Nanobody variants against a HigA family antidote protein

A helical glutamate is the most distinctive residue of this site on the bacterial addiction module antidote protein of the HigA family. The starting nanobody (VHH) meets it with hydrogen bonds and a salt bridge, and covers a hydrophobic patch beside it. All structures and binding effects described here are computed, and none has been measured in a laboratory.

Target sequence: MRKTAKRRPPVHPGEILREEFMKGRDLSAYALSKGLGVPAPRVNDLINEKRGLSPDTARRLAAYFGNSVEFWMGLQADYEIELERDKCSDEELHAIVNAPSG

Starting nanobody: EVQLVESGGGLVQPGGSLRLSCAASGFPVSTNNVGWFRQAPGQEREFVALIYKSRGVTDYEDSAKGRFTISRDNAKNTVYLQMNSLKPEDTGVYFCAAQKPGSVVRRDFAYWGQGTQVTVSS

Residues are numbered sequentially along each chain, not by an antibody scheme, and the glutamate is target Glu20. Every replacement is in the nanobody.

1. Ser54→Val and Arg55→His alter CDR2, where Ser54 hydrogen-bonds to target Glu20, and Arg55 forms a salt bridge with target Glu15 and a hydrogen bond to the Pro9 backbone. The mutant is a far poorer predicted binder than the start. It cannot be placed reliably on the target, but valine lacks a hydroxyl and histidine is short and mostly neutral, so lost polar contacts are a likely cause.

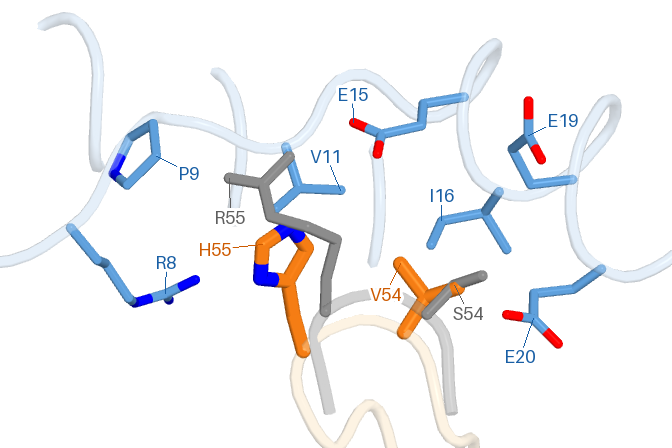
Ser54→Val and Arg55→His near target Pro9, Glu15 and Glu20, with old side chains in gray, new ones in orange and target residues in blue. Each close-up shows one of several predicted models, with close polar atoms joined by dashes; a bond that most other predictions lack is treated as absent in the text.

2. Asn33→Lys in CDR1 accompanies Arg55→Glu and Asp59→Ser in CDR2. The original residues contact target Glu20, Glu15 and Phe71, respectively. The result is a large predicted loss, with no dependable model of the complex. Glu55 would put a negative charge beside target Glu15, although the other replacements may share the blame.

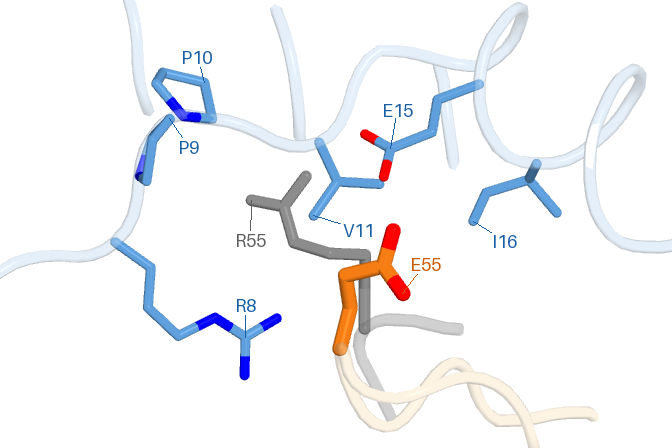
Arg55→Glu beside target Arg8, Pro9, Val11 and Glu15.

3. Ser54→Tyr, Arg55→Leu and Asp59→Met exchange the polar CDR2 residues facing target Glu20, Glu15 and Phe71 for more hydrophobic ones. This mutant ranks far lower than the start. Its binding geometry is uncertain, but leucine cannot reproduce the arginine's salt bridge, which probably contributes.

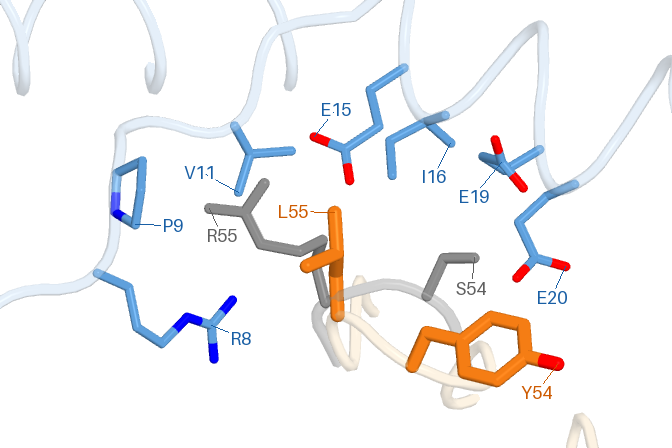
Ser54→Tyr and Arg55→Leu with target Val11, Glu15 and Glu20.

4. Asp59→Pro changes a residue resting against target Phe71, and Ser103→Leu changes a CDR3 residue that grazes target Gly24 and Arg25. The pair is predicted to weaken binding greatly, and no clear binding mode emerges. Proline may distort the backbone at the end of CDR2, though its effect is not separated from that of the leucine.

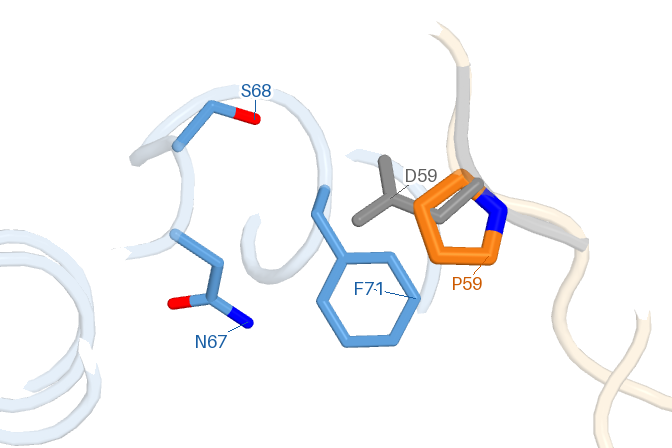
Asp59→Pro near target Asn67, Ser68 and Phe71.

5. Ser54→Phe is combined with Ser103→Gly and Val105→Gly. Ser54 hydrogen-bonds to target Glu20, while both CDR3 residues only skim the surface around target Arg25. The mutant is a better predicted binder and becomes the best design so far.

The nanobody shifts on the target. Phe54 lies against target Glu15, Ile16, Glu19 and Glu20 and keeps the backbone hydrogen bond to Glu20. Gly103 makes a backbone hydrogen bond to target Arg25, and Gly105 sits lightly by target Phe65 and Gly66. Nanobody Arg55 gains contact with target Ile16 but loses its bond to Pro9. The glycines may let CDR3 settle more comfortably, but no single replacement can be credited.

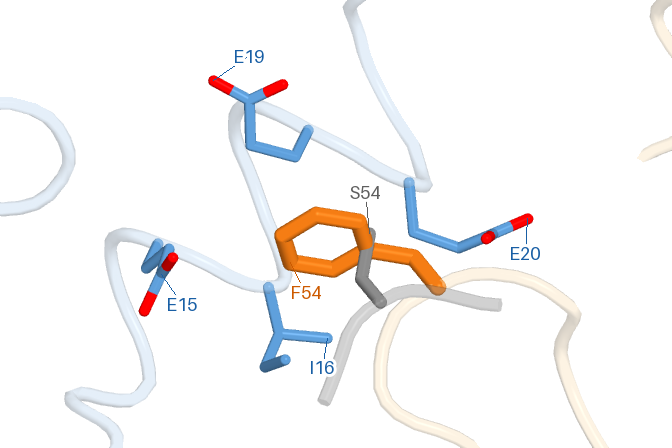
Ser54→Phe with target Glu15, Ile16, Glu19 and Glu20.

6. Lys53→Trp, Gly56→Ser and Val104→Tyr are made in this new background. Lys53 forms a salt bridge with target Glu20, Gly56 has no steady partner, and Val104 leans on target Arg25 and Phe65. The mutant is far inferior by the score and has no trustworthy placement. Loss of the lysine's charge and crowding at position 104 are both plausible reasons.

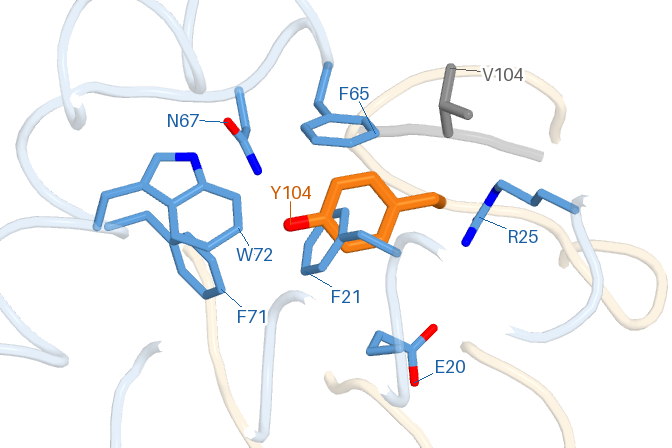
Val104→Tyr among target Phe21, Arg25, Phe65 and Phe71.

7. Lys53→Trp is paired with Phe54→Tyr, changing the salt-bridge partner of target Glu20 and the ring that lies along the same target helix. A large predicted loss follows, and the new contacts cannot be defined. The tryptophan shared with mutant 6 suggests that the salt bridge matters, but the added tyrosine hydroxyl may also be unfavorable.

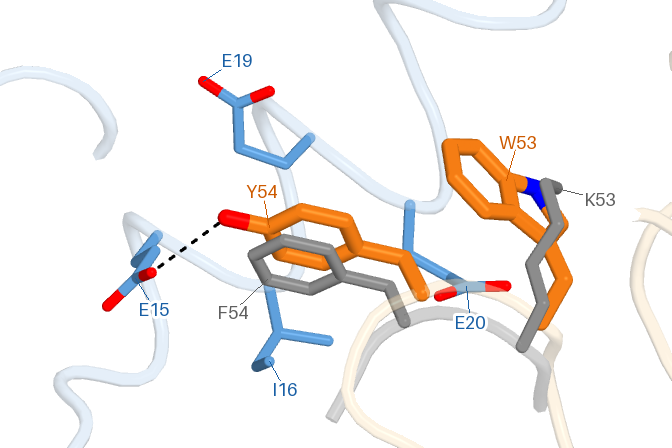
Lys53→Trp and Phe54→Tyr beside target Glu15, Ile16, Glu19 and Glu20.

8. Thr58→Val alters a CDR2 residue at the fringe of target Phe71, and Gly103→Asp alters the residue whose backbone bonds to target Arg25. The mutant ranks higher, and both replacements are carried forward. Val58 remains peripheral, and Asp103 has no steady target contact. Nanobody Val104 trades its contact with target Arg25 for one with Glu20, while nanobody Arg106 gains a hydrogen bond to target Ser68. The replaced residues' own contacts do not explain the gain, which may come from a rearranged CDR3.

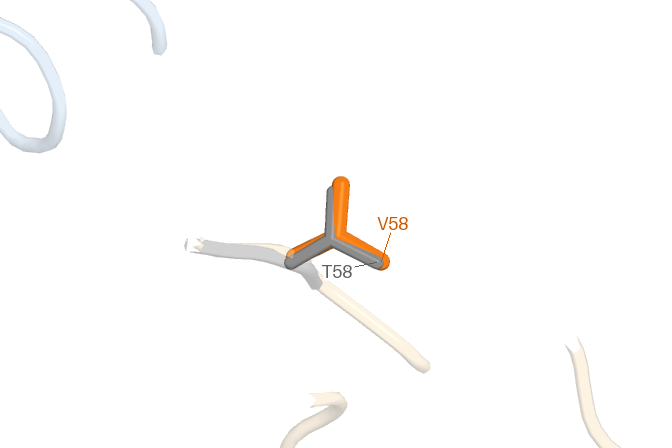
Thr58→Val, with no target residue close enough to be drawn.

9. Val57→Ile and Val58→Trp enlarge neighboring CDR2 residues. Val57 sits on the hydrophobic patch of target Ile16, Phe71 and Leu75, whereas Val58 only brushes Phe71. Compared with the best design so far, this is a much poorer predicted binder, with no settled orientation. The patch may have little room to spare, or the tryptophan may disturb the loop.

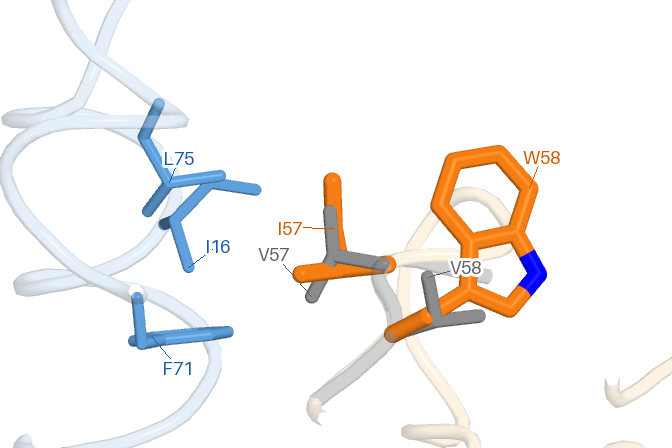
Val57→Ile and Val58→Trp near target Ile16, Phe71 and Leu75.

10. Phe54→Tyr adds a hydroxyl to the ring facing target Glu15, Ile16, Glu19 and Glu20, and Asp59→Leu removes a charge beside target Phe71. Together they are predicted to weaken binding sharply, and the modelled complex is unreliable. Leucine might seem a natural partner for phenylalanine, so either the aspartate has a role that its contacts do not reveal or the tyrosine is costly.

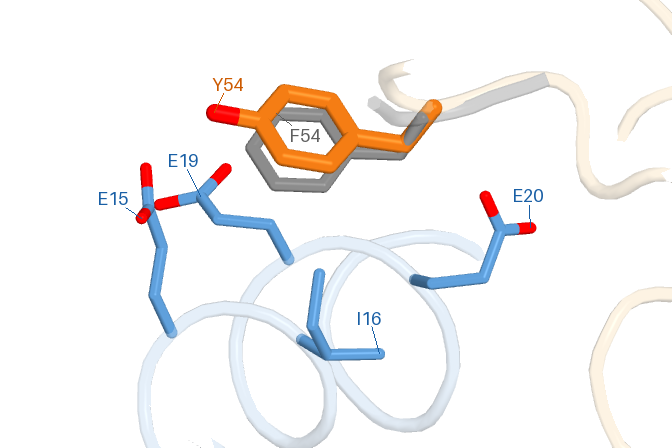
Phe54→Tyr with target Glu15, Ile16, Glu19 and Glu20.

11. Phe54→Arg, Val58→Gln and Gly102→Glu introduce polar side chains. Phe54 covers the target's acidic helix, Val58 lies near target Phe71, and Gly102 in CDR3 grazes target Gly24 and Arg25. The mutant ranks far lower. Arg54 forms salt bridges with target Glu15 and Glu19 but lacks the contact with Ile16, and the other new residues stay marginal. Exposed salt bridges may repay little of the cost of shedding water, and CDR3 may need the flexibility of Gly102.

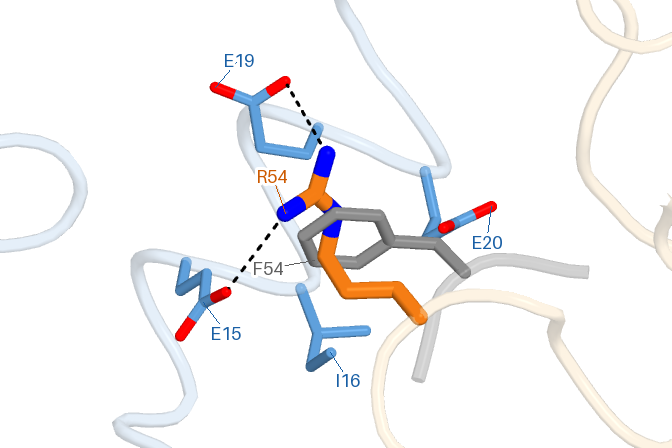
Phe54→Arg facing target Glu15, Ile16, Glu19 and Glu20.

12. Phe54→Ser and Val58→Thr restore the starting residues, removing the ring that spans target Glu15 to Glu20 and changing a light contact with target Phe71. The outcome is a predicted gain, and this mutant becomes the best design so far.

Ser54 again hydrogen-bonds to target Glu20 through its side chain as well as its backbone. Nanobody Arg55 recovers its bond to the target Pro9 backbone, and nanobody Val104 returns to target Arg25. Because Thr58 stays peripheral, the serine is the likelier cause. That in turn suggests that mutant 5 owes its advantage to the CDR3 replacements.

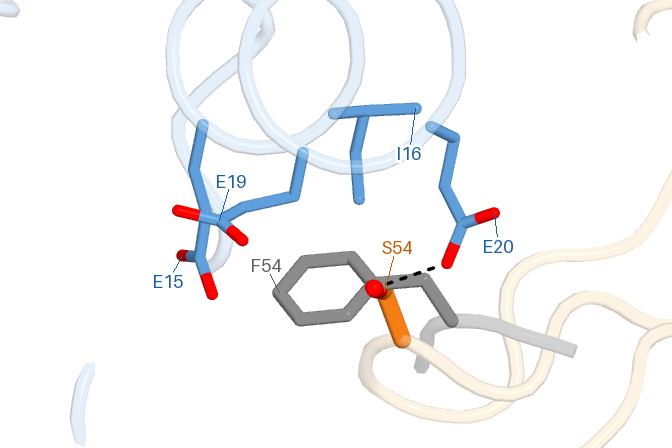
Phe54→Ser beside target Glu15, Ile16, Glu19 and Glu20.

13. Lys53→Gln and Ser54→Tyr change polar partners of target Glu20, while Gly102→Tyr adds a ring near target Gly24 and Arg25. By the score, the mutant is far inferior. Gln53 hardly reaches Glu20, and nanobody Arg55 loses its bond to target Pro9. Tyr54 hydrogen-bonds to target Glu15 and Tyr102 rests on Gly24, but these additions apparently do not offset the weakened network around Glu20.

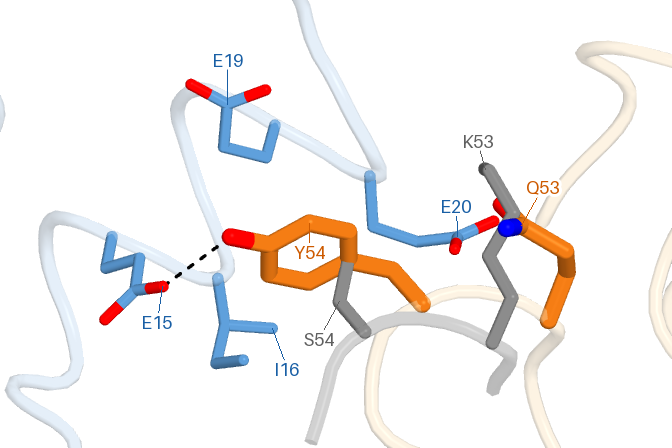
Lys53→Gln and Ser54→Tyr with target Glu15, Ile16, Glu19 and Glu20.

14. Arg55→Trp, Asp59→Trp and Val104→Ser span the interface. On the target, Arg55 engages Pro9, Val11 and Glu15, Asp59 meets Phe71, and Val104 fits against Phe21, Arg25 and Phe65. The predicted loss is large, and no convincing complex results. Removing a salt bridge, adding bulk and giving up a hydrophobic contact could each contribute.

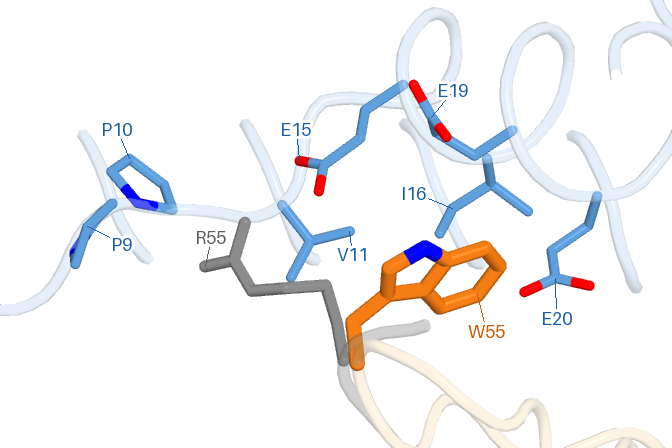
Arg55→Trp near target Pro9, Val11 and Glu15.

15. Tyr52→Ile removes a CDR2 ring that lies against target Glu20, Phe21 and Phe71, and Gly102→Val adds a branched side chain near target Gly24 and Arg25. The mutant is a far poorer predicted binder, and its position on the target is unresolved. Isoleucine probably cannot fill the ring's place, and valine may restrict CDR3.

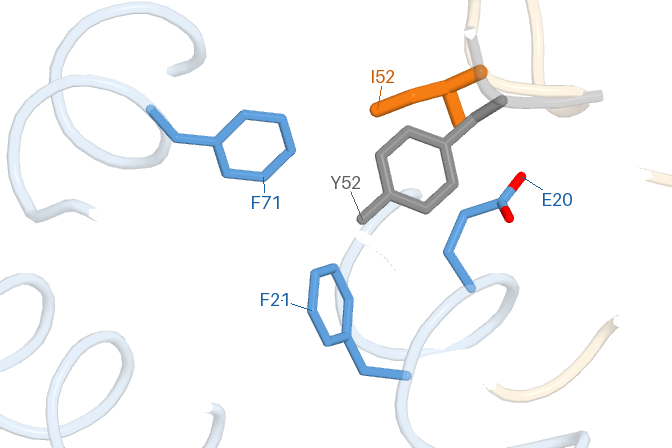
Tyr52→Ile among target Glu20, Phe21 and Phe71.

16. Val104→Trp and Arg106→Tyr put aromatic residues in CDR3, where Val104 contacts target Phe21, Arg25 and Phe65 and Arg106 lies along target Asn67. The mutant ranks far lower than the best design so far. Trp104 meets target Gly24 instead of the valine's partners, and Tyr106 makes only glancing contacts. The tryptophan appears too large for the space that valine occupies, though the loss of the arginine may also count.

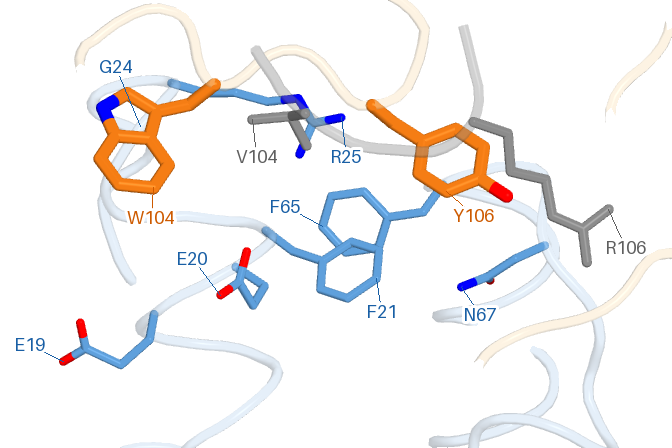
Val104→Trp and Arg106→Tyr with target Phe21, Gly24, Arg25, Phe65 and Asn67.

Mutant 12 is the best design overall. It ranks far higher than the start and has a confidently predicted interface, yet differs only by Ser103→Asp and Val105→Gly. Neither residue is a main contact, so the pair probably acts through the shape of CDR3, which now brings Val104 against target Phe21 and Phe65 and Arg106 against target Asn67.

Final nanobody: EVQLVESGGGLVQPGGSLRLSCAASGFPVSTNNVGWFRQAPGQEREFVALIYKSRGVTDYEDSAKGRFTISRDNAKNTVYLQMNSLKPEDTGVYFCAAQKPGDVGRRDFAYWGQGTQVTVSS

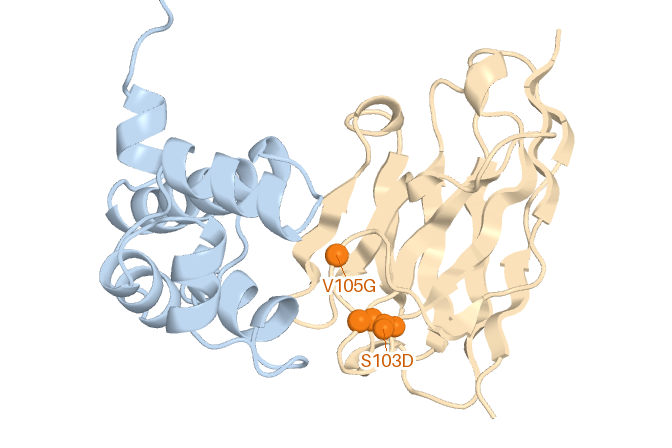
The whole final complex, with the target in pale blue, the nanobody in pale orange and the side chains that differ from the start as orange spheres.

The predictions favor a binder that surrounds target Glu20 with compact hydrogen-bonding residues and a positive charge, supplied here by Asn33, Ser54 and Lys53. They also favor an arginine at position 55, long enough to reach both target Glu15 and the Pro9 backbone. The target's hydrophobic surface is best matched by an aromatic residue at 52 against Phe21 and Phe71, a valine at 57 against Ile16, Phe71 and Leu75, and another valine at 104 against Phe21 and Phe65. Nanobody Asp59 and Arg106 complete the interface, and the preferred CDR3 has glycines at 102 and 105 with aspartate at 103.

The changes to avoid are removing the positive charge at 53 or 55, adding bulk around the valines, and replacing Tyr52, Asp59 or Gly102. At 54, phenylalanine is tolerated, but tyrosine and arginine appear only in mutants that rank far lower, even when they add contacts. Every mutant carries more than one replacement, so these preferences for individual positions remain inferences.